Scientist: A loop methionine, with another right beside it, stands out in a site otherwise rich in acidic residues. The target is an NTF2 fold immunity protein domain-containing protein from Duganella sp. Root198D2, and the binder is a nanobody, numbered sequentially along its chain.

Target: MATTETMLGNAKAVATEFFHEMTEWEKWCAEFDVNRSSEETHELRLTRLEAIFNNYLTAKALKHKQSRYEFLDFEMPPEFSHGISSVEPAEGGKVWVYKPTGMMNGRARFLMESEDGTWKVAFREDDVANTGKWRKALDL

Starting nanobody: QVQLVESGGGLVQAEGSLRLSCLVSGDISSIYKMGWYRQAPGKQREFVARIRIDGLLEYADSVRGRFTISKDNSKKTLYLQMGSLQPEDTAVYYCRLVRGYTYWGQGTQVTVSS

A model of the two together, with the target as the first chain:
């Protein structure tokens, strides 16, 4: 039986890997975005993002990423480069992973779920101005 | 297909103010994200402020409380009101718009002297 500490640690490790992959994707996007045509960078950005999502998102989250494809975006400096600020248990044996957003004193949180023994990212919420009010994110 | 033209940059003394404008060649009432970025010499381009499609305004922590973003849909113009300017705000400021693709303006120089 896994302890709560072990569960949180395992989920945190996967989230850390996901954040690293997203950070590198954002850096790559920024390098190409300012120097290349929007059409060229769009398809390359999309293809690389899909590879990351296929590795890290739950099956359900993959089905519901339509808006992410329509609103493909990244941040400069990379938004995912802000490290994990905390983790905590969520209901149903799930885990919340928190990070700063670097804007508005805001926070993001990611729901982590175990899928066949592998931790995955289910969705993201934002507390844009650190008011305690969480909103479902338009993009992951 | 979308063109962005920034204006309003210039030389200003520390603690001064400037207002930047970004004229967009098309409708801006339903854009996913529109905002301002800046690039200082020798640095990578960085986020400053944005308006999201749901109306939410977001600011980098370094400019929060000093800069105000706004838009005027009828004039197809995005604004950045910059106050309490410091030498560290010296940069080329770029307008950015996300509507399926990402679009950039050519930039406007802001120089803050001590």
């Amino acid at each position: 039986m896994a302890t709560t500490e072990t569960m949180l640690g395992n989920a945190k490790a996967v989230a850390t890997e996901f954040f690293h992959e997203m950070t590198e994707w954002e850096k790559w996007c920024a390098e190409f975005d300012v120097n290349r045509s929007s059409e060229e960078t769009h398809e390359l950005r999309l293809t690389r993002l899909e590879a990351i999502f296929n590795n890290y998102l739950t099956a359900k989250a993959l089905k519901h990423k339509q808006s992410r494809y329509e609103f493909l975006d990244f941040e400069m400096p990379p938004e995912f480069s802000h490290g994990i600020s905390s983790v905590e248990p969520a209901e149903g044996g799930k885990v919340w992973v928190y990070k700063p957003t670097g804007m508005m004193n805001g926070r993001a949180r990611f729901l982590m779920e175990s899928e066949d023994g592998t931790w995955k990212v289910a969705f993201r919420e934002d507390d844009v101005a650190n008011t305690g009010k969480w909103r479902k994110a338009l993009d992951l | 297909q979308v063109q962005l033209v920034e204006s309003g940059g210039g030389l200003v003394q520390a603690e001064g103010s400037l207002r930047l404008s970004c004229l967009v060649s098309g409708d801006i009432s339903s854009i996913y994200k529109m905002g301002w970025y800046r690039q200082a010499p020798g640095k990578q381009r960085e986020f400053v402020a944005r308006i999201r499609i749901d109306g939410l305004l977001e600011y980098a922590d370094s400019v929060r409380g000093r800069f105000t973003i706004s838009k005027d849909n009828s004039k197809k113009t995005l604004y950045l009101q910059m106050g309490s300017l410091q030498p560290e705000d010296t940069a080329v400021y770029y307008c950015r718009l996300v509507r399926g693709y990402t679009y950039w303006g050519q930039g406007t120089q802001v120089t803050v002297s001590s």

Colleague: Every structure and binding effect here is inferred by computation, not observed. Each mutant is compared with the parent, the best design so far.

Scientist: If V98L goes into the binder, is the complex more or less stable?

Colleague: About equally stable, by prediction. In CDR3, valine and leucine both rest against target D73. The binder's G100 loses a backbone hydrogen bond to target H42, and the parent stays.

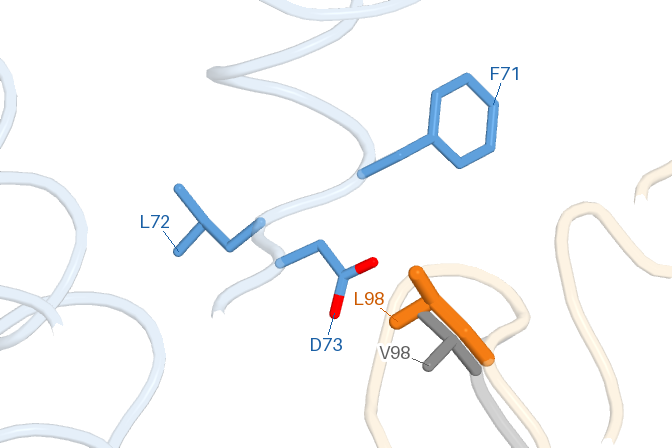
V98L near target F71, L72 and D73, with the old side chain gray, the new one orange and target residues blue. Only one of the repeated predictions is pictured each time, with dashes for its possible hydrogen bonds; the text counts only contacts that most of the models share.

Scientist: Is E58L affinity-enhancing, affinity-reducing or neutral?

Colleague: Predicted to be strongly affinity-reducing. This CDR2 glutamate lies against target M103. Leucine might seem a natural partner for methionine, yet the mutant has no reliable docking position.

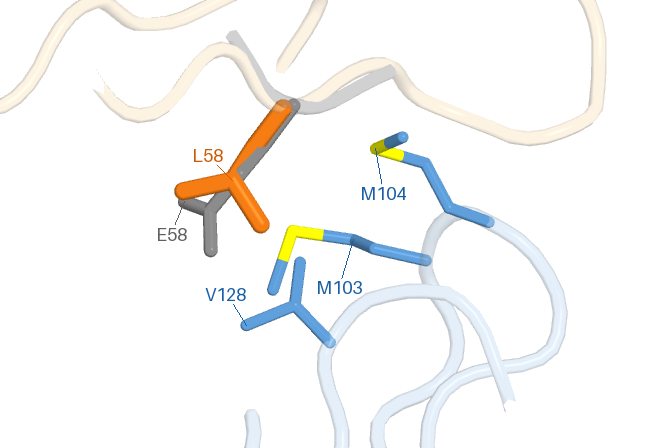
E58L with target M103, M104 and V128.

Scientist: Does R50Q make the binder less sticky?

Colleague: Yes, far less in the model. R50, in CDR2, forms a salt bridge with target E75. Glutamine is shorter and neutral, which probably explains why no convincing complex emerges.

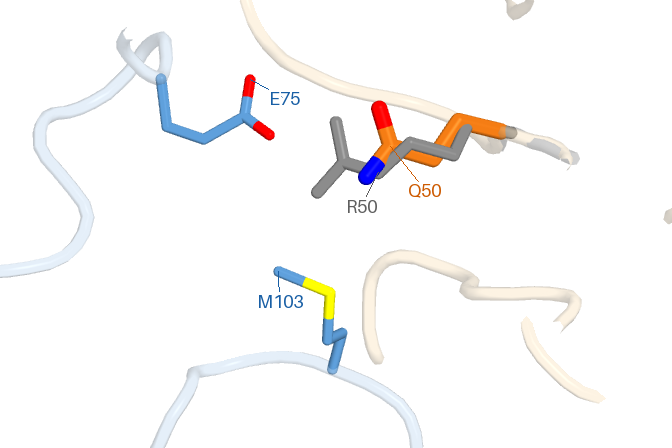
R50Q laid onto the parent's pose, with target E75 and M103.

Scientist: Stronger or weaker binding for R96Y?

Colleague: Much weaker, as computed. This CDR3 arginine pairs with target D73. Tyrosine cannot supply that charge, and the binding mode becomes uncertain.

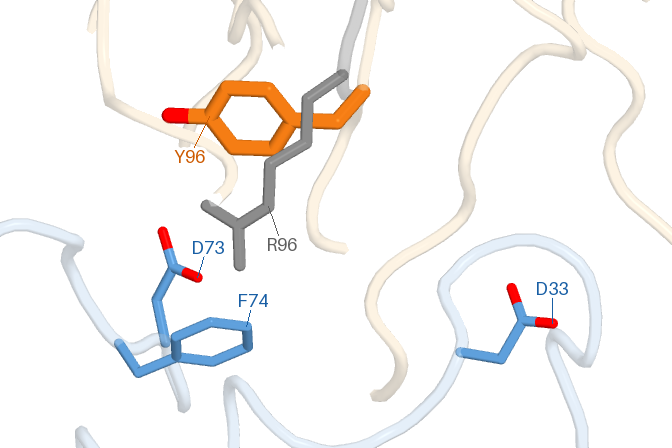
R96Y with target D33, D73 and F74.

Scientist: Would T102I make the complex more or less stable?

Colleague: More stable, in the prediction. The CDR3 threonine touches target D33 and hydrogen-bonds to target R45. Isoleucine gives those up, keeps the backbone bond to target S38 and reaches target F74, a plausible gain in nonpolar packing. Elsewhere, binder Q1 bonds to target E39 and binder L56 meets target R135. This becomes the parent.

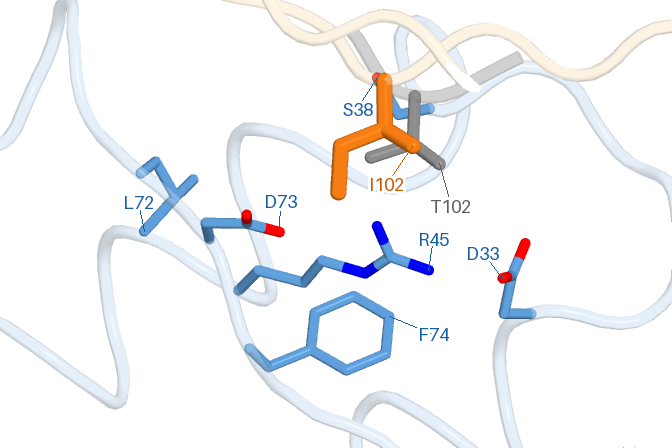
T102I with target D33, S38, R45, L72, D73 and F74.

Scientist: How would you classify I102S?

Colleague: As affinity-reducing, by computation. Serine keeps the backbone bond to target S38 and adds a hydrogen bond to target D33, but loses F74. The polar gain apparently doesn't repay the lost packing, so isoleucine stays.

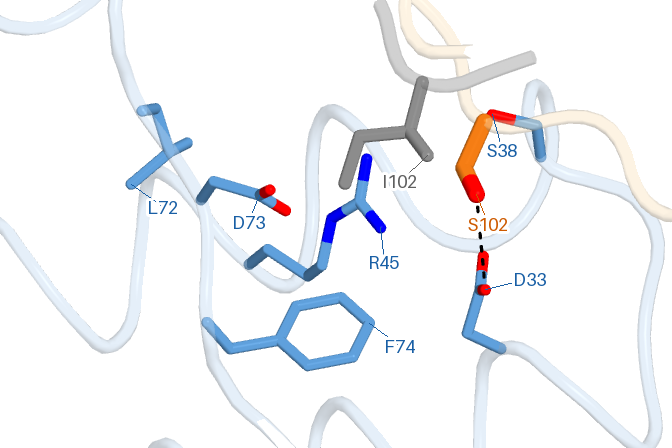
I102S with target D33, S38, R45, L72, D73 and F74.

Scientist: With I102H, does the binder become less sticky?

Colleague: No, it is predicted to be stickier. Histidine retains the F74 contact and the S38 backbone bond, while also leaning on target S38 and hydrogen-bonding to the backbone of target F71. A ring that both packs and bonds seems to suit this spot. H102 is carried forward.

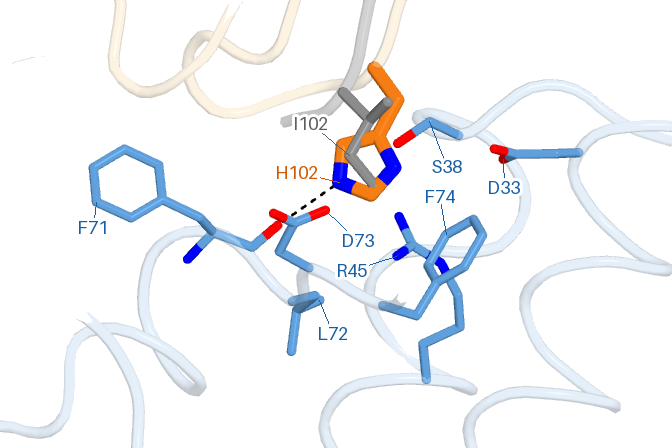
I102H with target D33, S38, R45, F71, L72, D73 and F74.

Scientist: Which word fits Y32Q, stronger or weaker?

Colleague: Weaker, and the modelled drop is large. This CDR1 tyrosine nestles against target S67, F71 and L138 and hydrogen-bonds to D139. Glutamine keeps only F71, and the binder's neighboring K33 loses its salt bridge to D139.

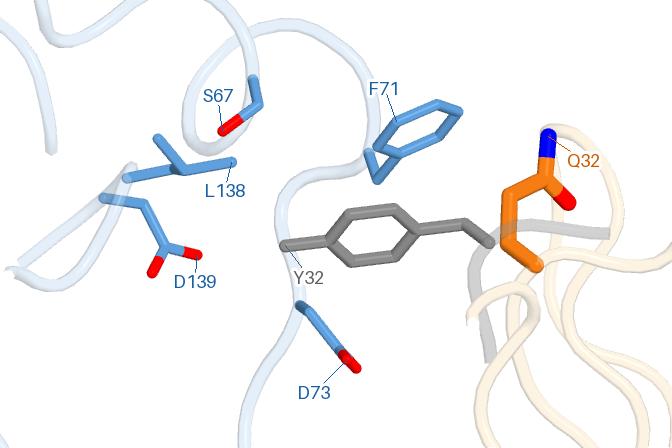
Y32Q with target S67, F71, D73, L138 and D139.

Scientist: With E58Q, is the complex more or less stable?

Colleague: Predicted to be far less stable. Glutamine touches target M103 just as glutamate does, though binder Y32 slips off target L138. Together with leucine's result, this suggests the negative charge matters, but the contacts don't show why.

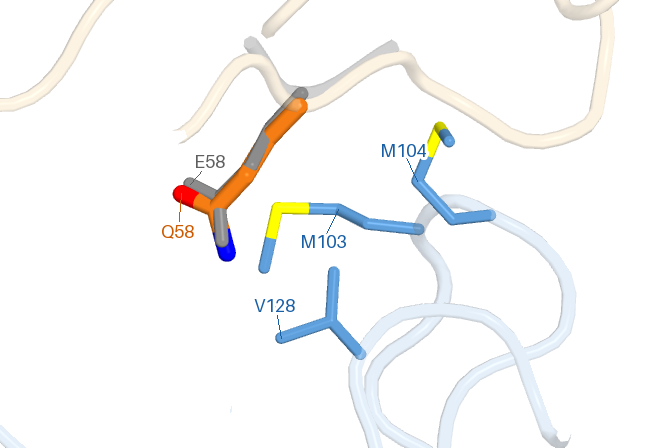
E58Q with target M103, M104 and V128.

Scientist: On the current parent, is V98L enhancing, reducing or neutral?

Colleague: Neutral in the model. Valine now sits against target F71, and leucine reaches both F71 and D73. The extra bulk brings no evident benefit, so valine remains.

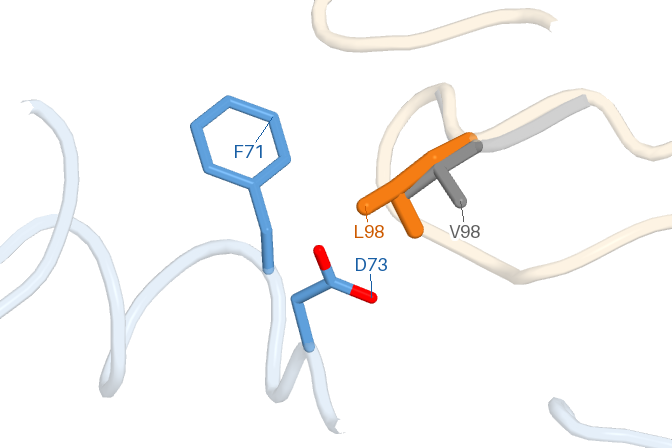
V98L with target F71 and D73.

Scientist: Is the binder less sticky with R50P?

Colleague: Yes, it is expected to be much less sticky. The salt bridge to target E75 is impossible, and no trustworthy arrangement is found. Proline may also distort the strand, but glutamine's result suggests losing the charge is enough.

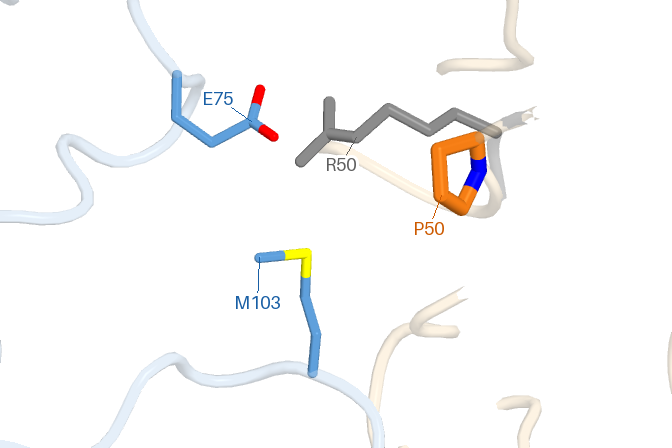
R50P laid onto the parent's pose, with target E75 and M103.

Scientist: Does Y32H bind more strongly or more weakly?

Colleague: Far more weakly, by prediction. Like glutamine, histidine holds on to target F71 but lets go of S67, L138 and D139. Its smaller ring probably cannot span the same patch.

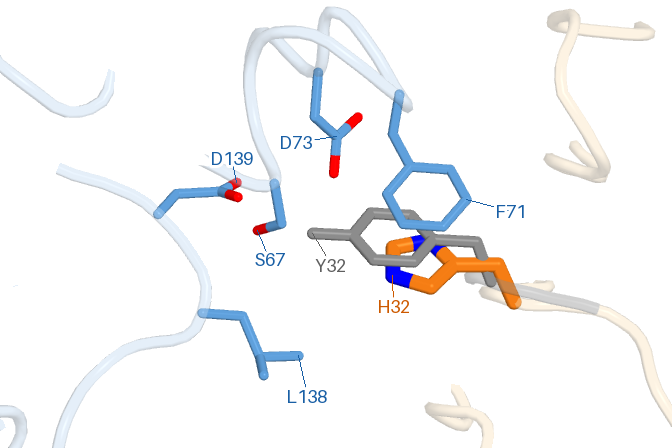
Y32H with target S67, F71, D73, L138 and D139.

Scientist: What does Y59S do to the stability of the complex?

Colleague: It raises the computed stability. This CDR2 position makes a backbone-to-backbone hydrogen bond with target M104. Serine preserves that while shedding tyrosine's packing on M104. Meanwhile, binder Y32 gains a bond to the backbone of target L138 and closer contact with D139. The binder may seat itself better, though the local contacts don't explain the gain. This is the new parent.

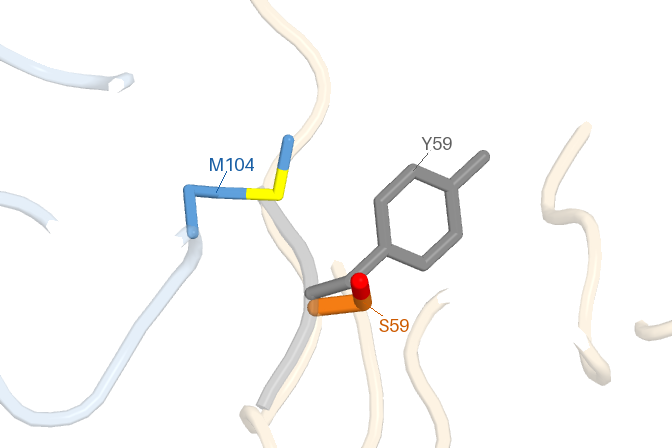
Y59S with target M104.

Scientist: Which class does R96T fall into?

Colleague: Sharply affinity-reducing, as predicted. In this parent the arginine bridges target D33 as well as D73. Short, neutral threonine leaves the model without a dependable complex, as tyrosine does, which points to a need for the charge.

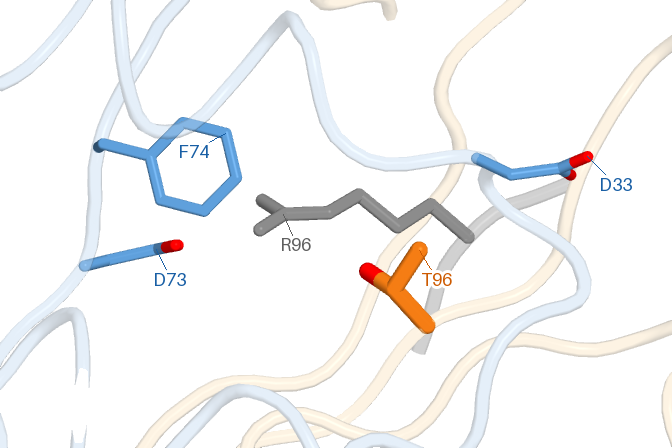
R96T with target D33, D73 and F74.

Scientist: Now that S59 is in place, does E58Q make the binder less sticky?

Colleague: Yes, much less by prediction. Glutamine adds target M104 to the existing M103 contact, but distant binder Y32 loses target S67 and its bond to the L138 backbone. More local contact need not mean a better interface.

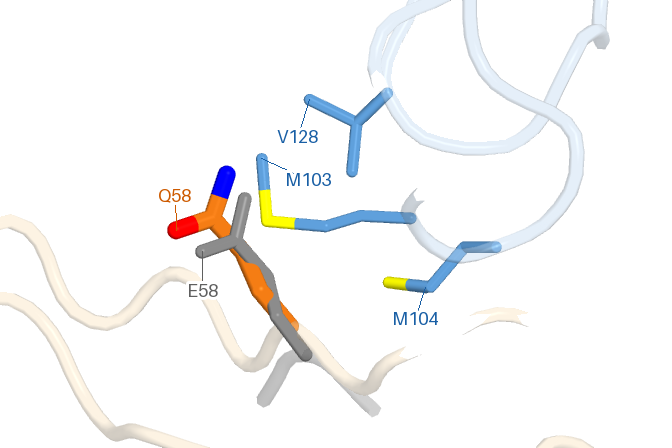
E58Q with target M103, M104 and V128.

Scientist: Stronger or weaker for Y32F?

Colleague: Much weaker in the model. Tyrosine here hydrogen-bonds to target S67, D139 and the L138 backbone. Phenylalanine lacks only the hydroxyl, yet keeps no lasting contact, even with F71. The binder shifts, and a new salt bridge from its D54 to target R135 doesn't compensate. With glutamine and histidine also falling short, the site seems to need a hydroxyl at the tip of a ring.

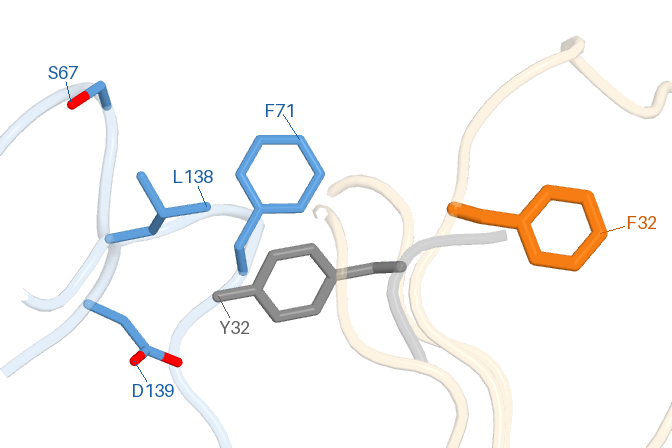
Y32F with target S67, F71, L138 and D139.

Scientist: Would the complex be more or less stable with Y101R?

Colleague: Far less stable, as computed. This CDR3 tyrosine lies against target E39 and H42. Arginine keeps H42 and forms a salt bridge with E39, but binder Y32 loses its bonds to target S67 and the L138 backbone. Charge apparently cannot substitute for the ring here.

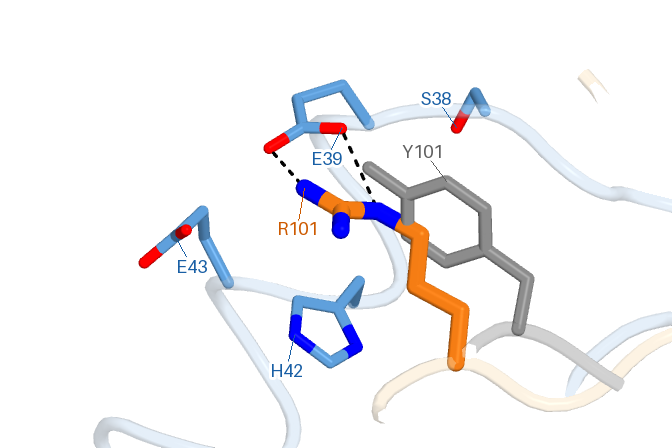
Y101R with target S38, E39, H42 and E43.

Scientist: Is Y101S enhancing, reducing or neutral?

Colleague: Predicted to reduce affinity greatly. Serine only grazes target S38 and E39, leaves H42 behind, and again binder Y32 loosens. Both replacements suggest that tyrosine's broad face helps steady the binder.

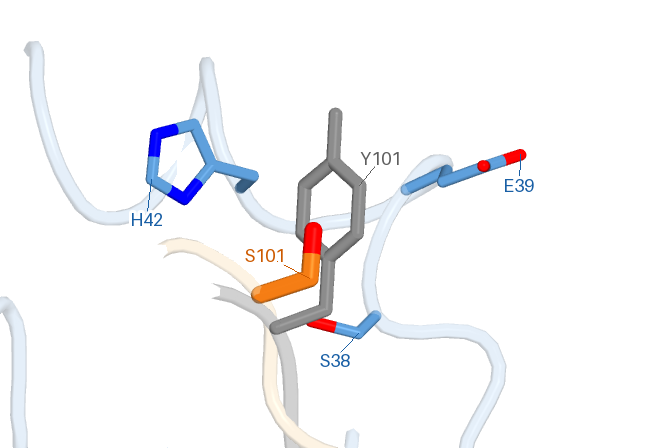
Y101S with target S38, E39 and H42.

Scientist: Which design comes out best overall?

Colleague: The one carrying Y59S+T102H, with a confidently modelled interface and far better predicted binding than the start.

Final nanobody: QVQLVESGGGLVQAEGSLRLSCLVSGDISSIYKMGWYRQAPGKQREFVARIRIDGLLESADSVRGRFTISKDNSKKTLYLQMGSLQPEDTAVYYCRLVRGYHYWGQGTQVTVSS

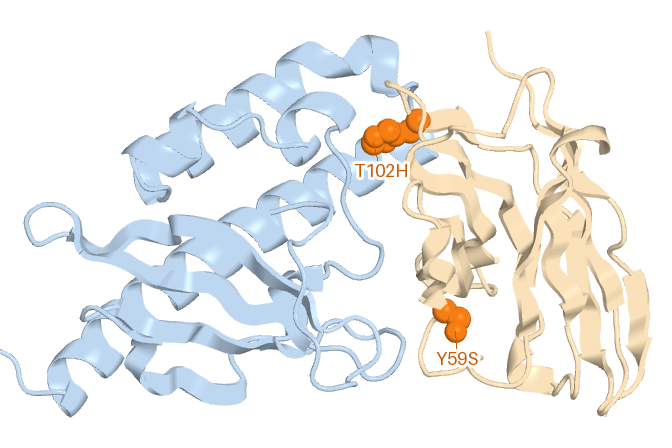
The final complex, with the target pale blue, the binder pale orange and side chains that differ from the start as orange spheres.

Scientist: So what does this target want from a binder?

Colleague: The predictions favor arginines at binder positions 50 and 96, facing target E75 and the D33/D73 pair. They favor tyrosine at 32, covering target F71 and L138 while bonding to S67 and D139, tyrosine at 101 against target E39 and H42, and glutamate at 58 beside target M103.

Binder position 102 does best with a side chain that reaches target F74, especially histidine, which in the final model also bonds to D33 and the F71 backbone. Serine is preferred to tyrosine at 59, and 98 accepts valine or leucine. Binder K33 and the framework's Y37, F47, D61 and W104 also line the interface, but are untested.

The predictions argue against neutralizing R50, R96 or E58, removing the hydroxyl of Y32, or trading either key tyrosine's ring for a polar side chain, even one that offers a salt bridge.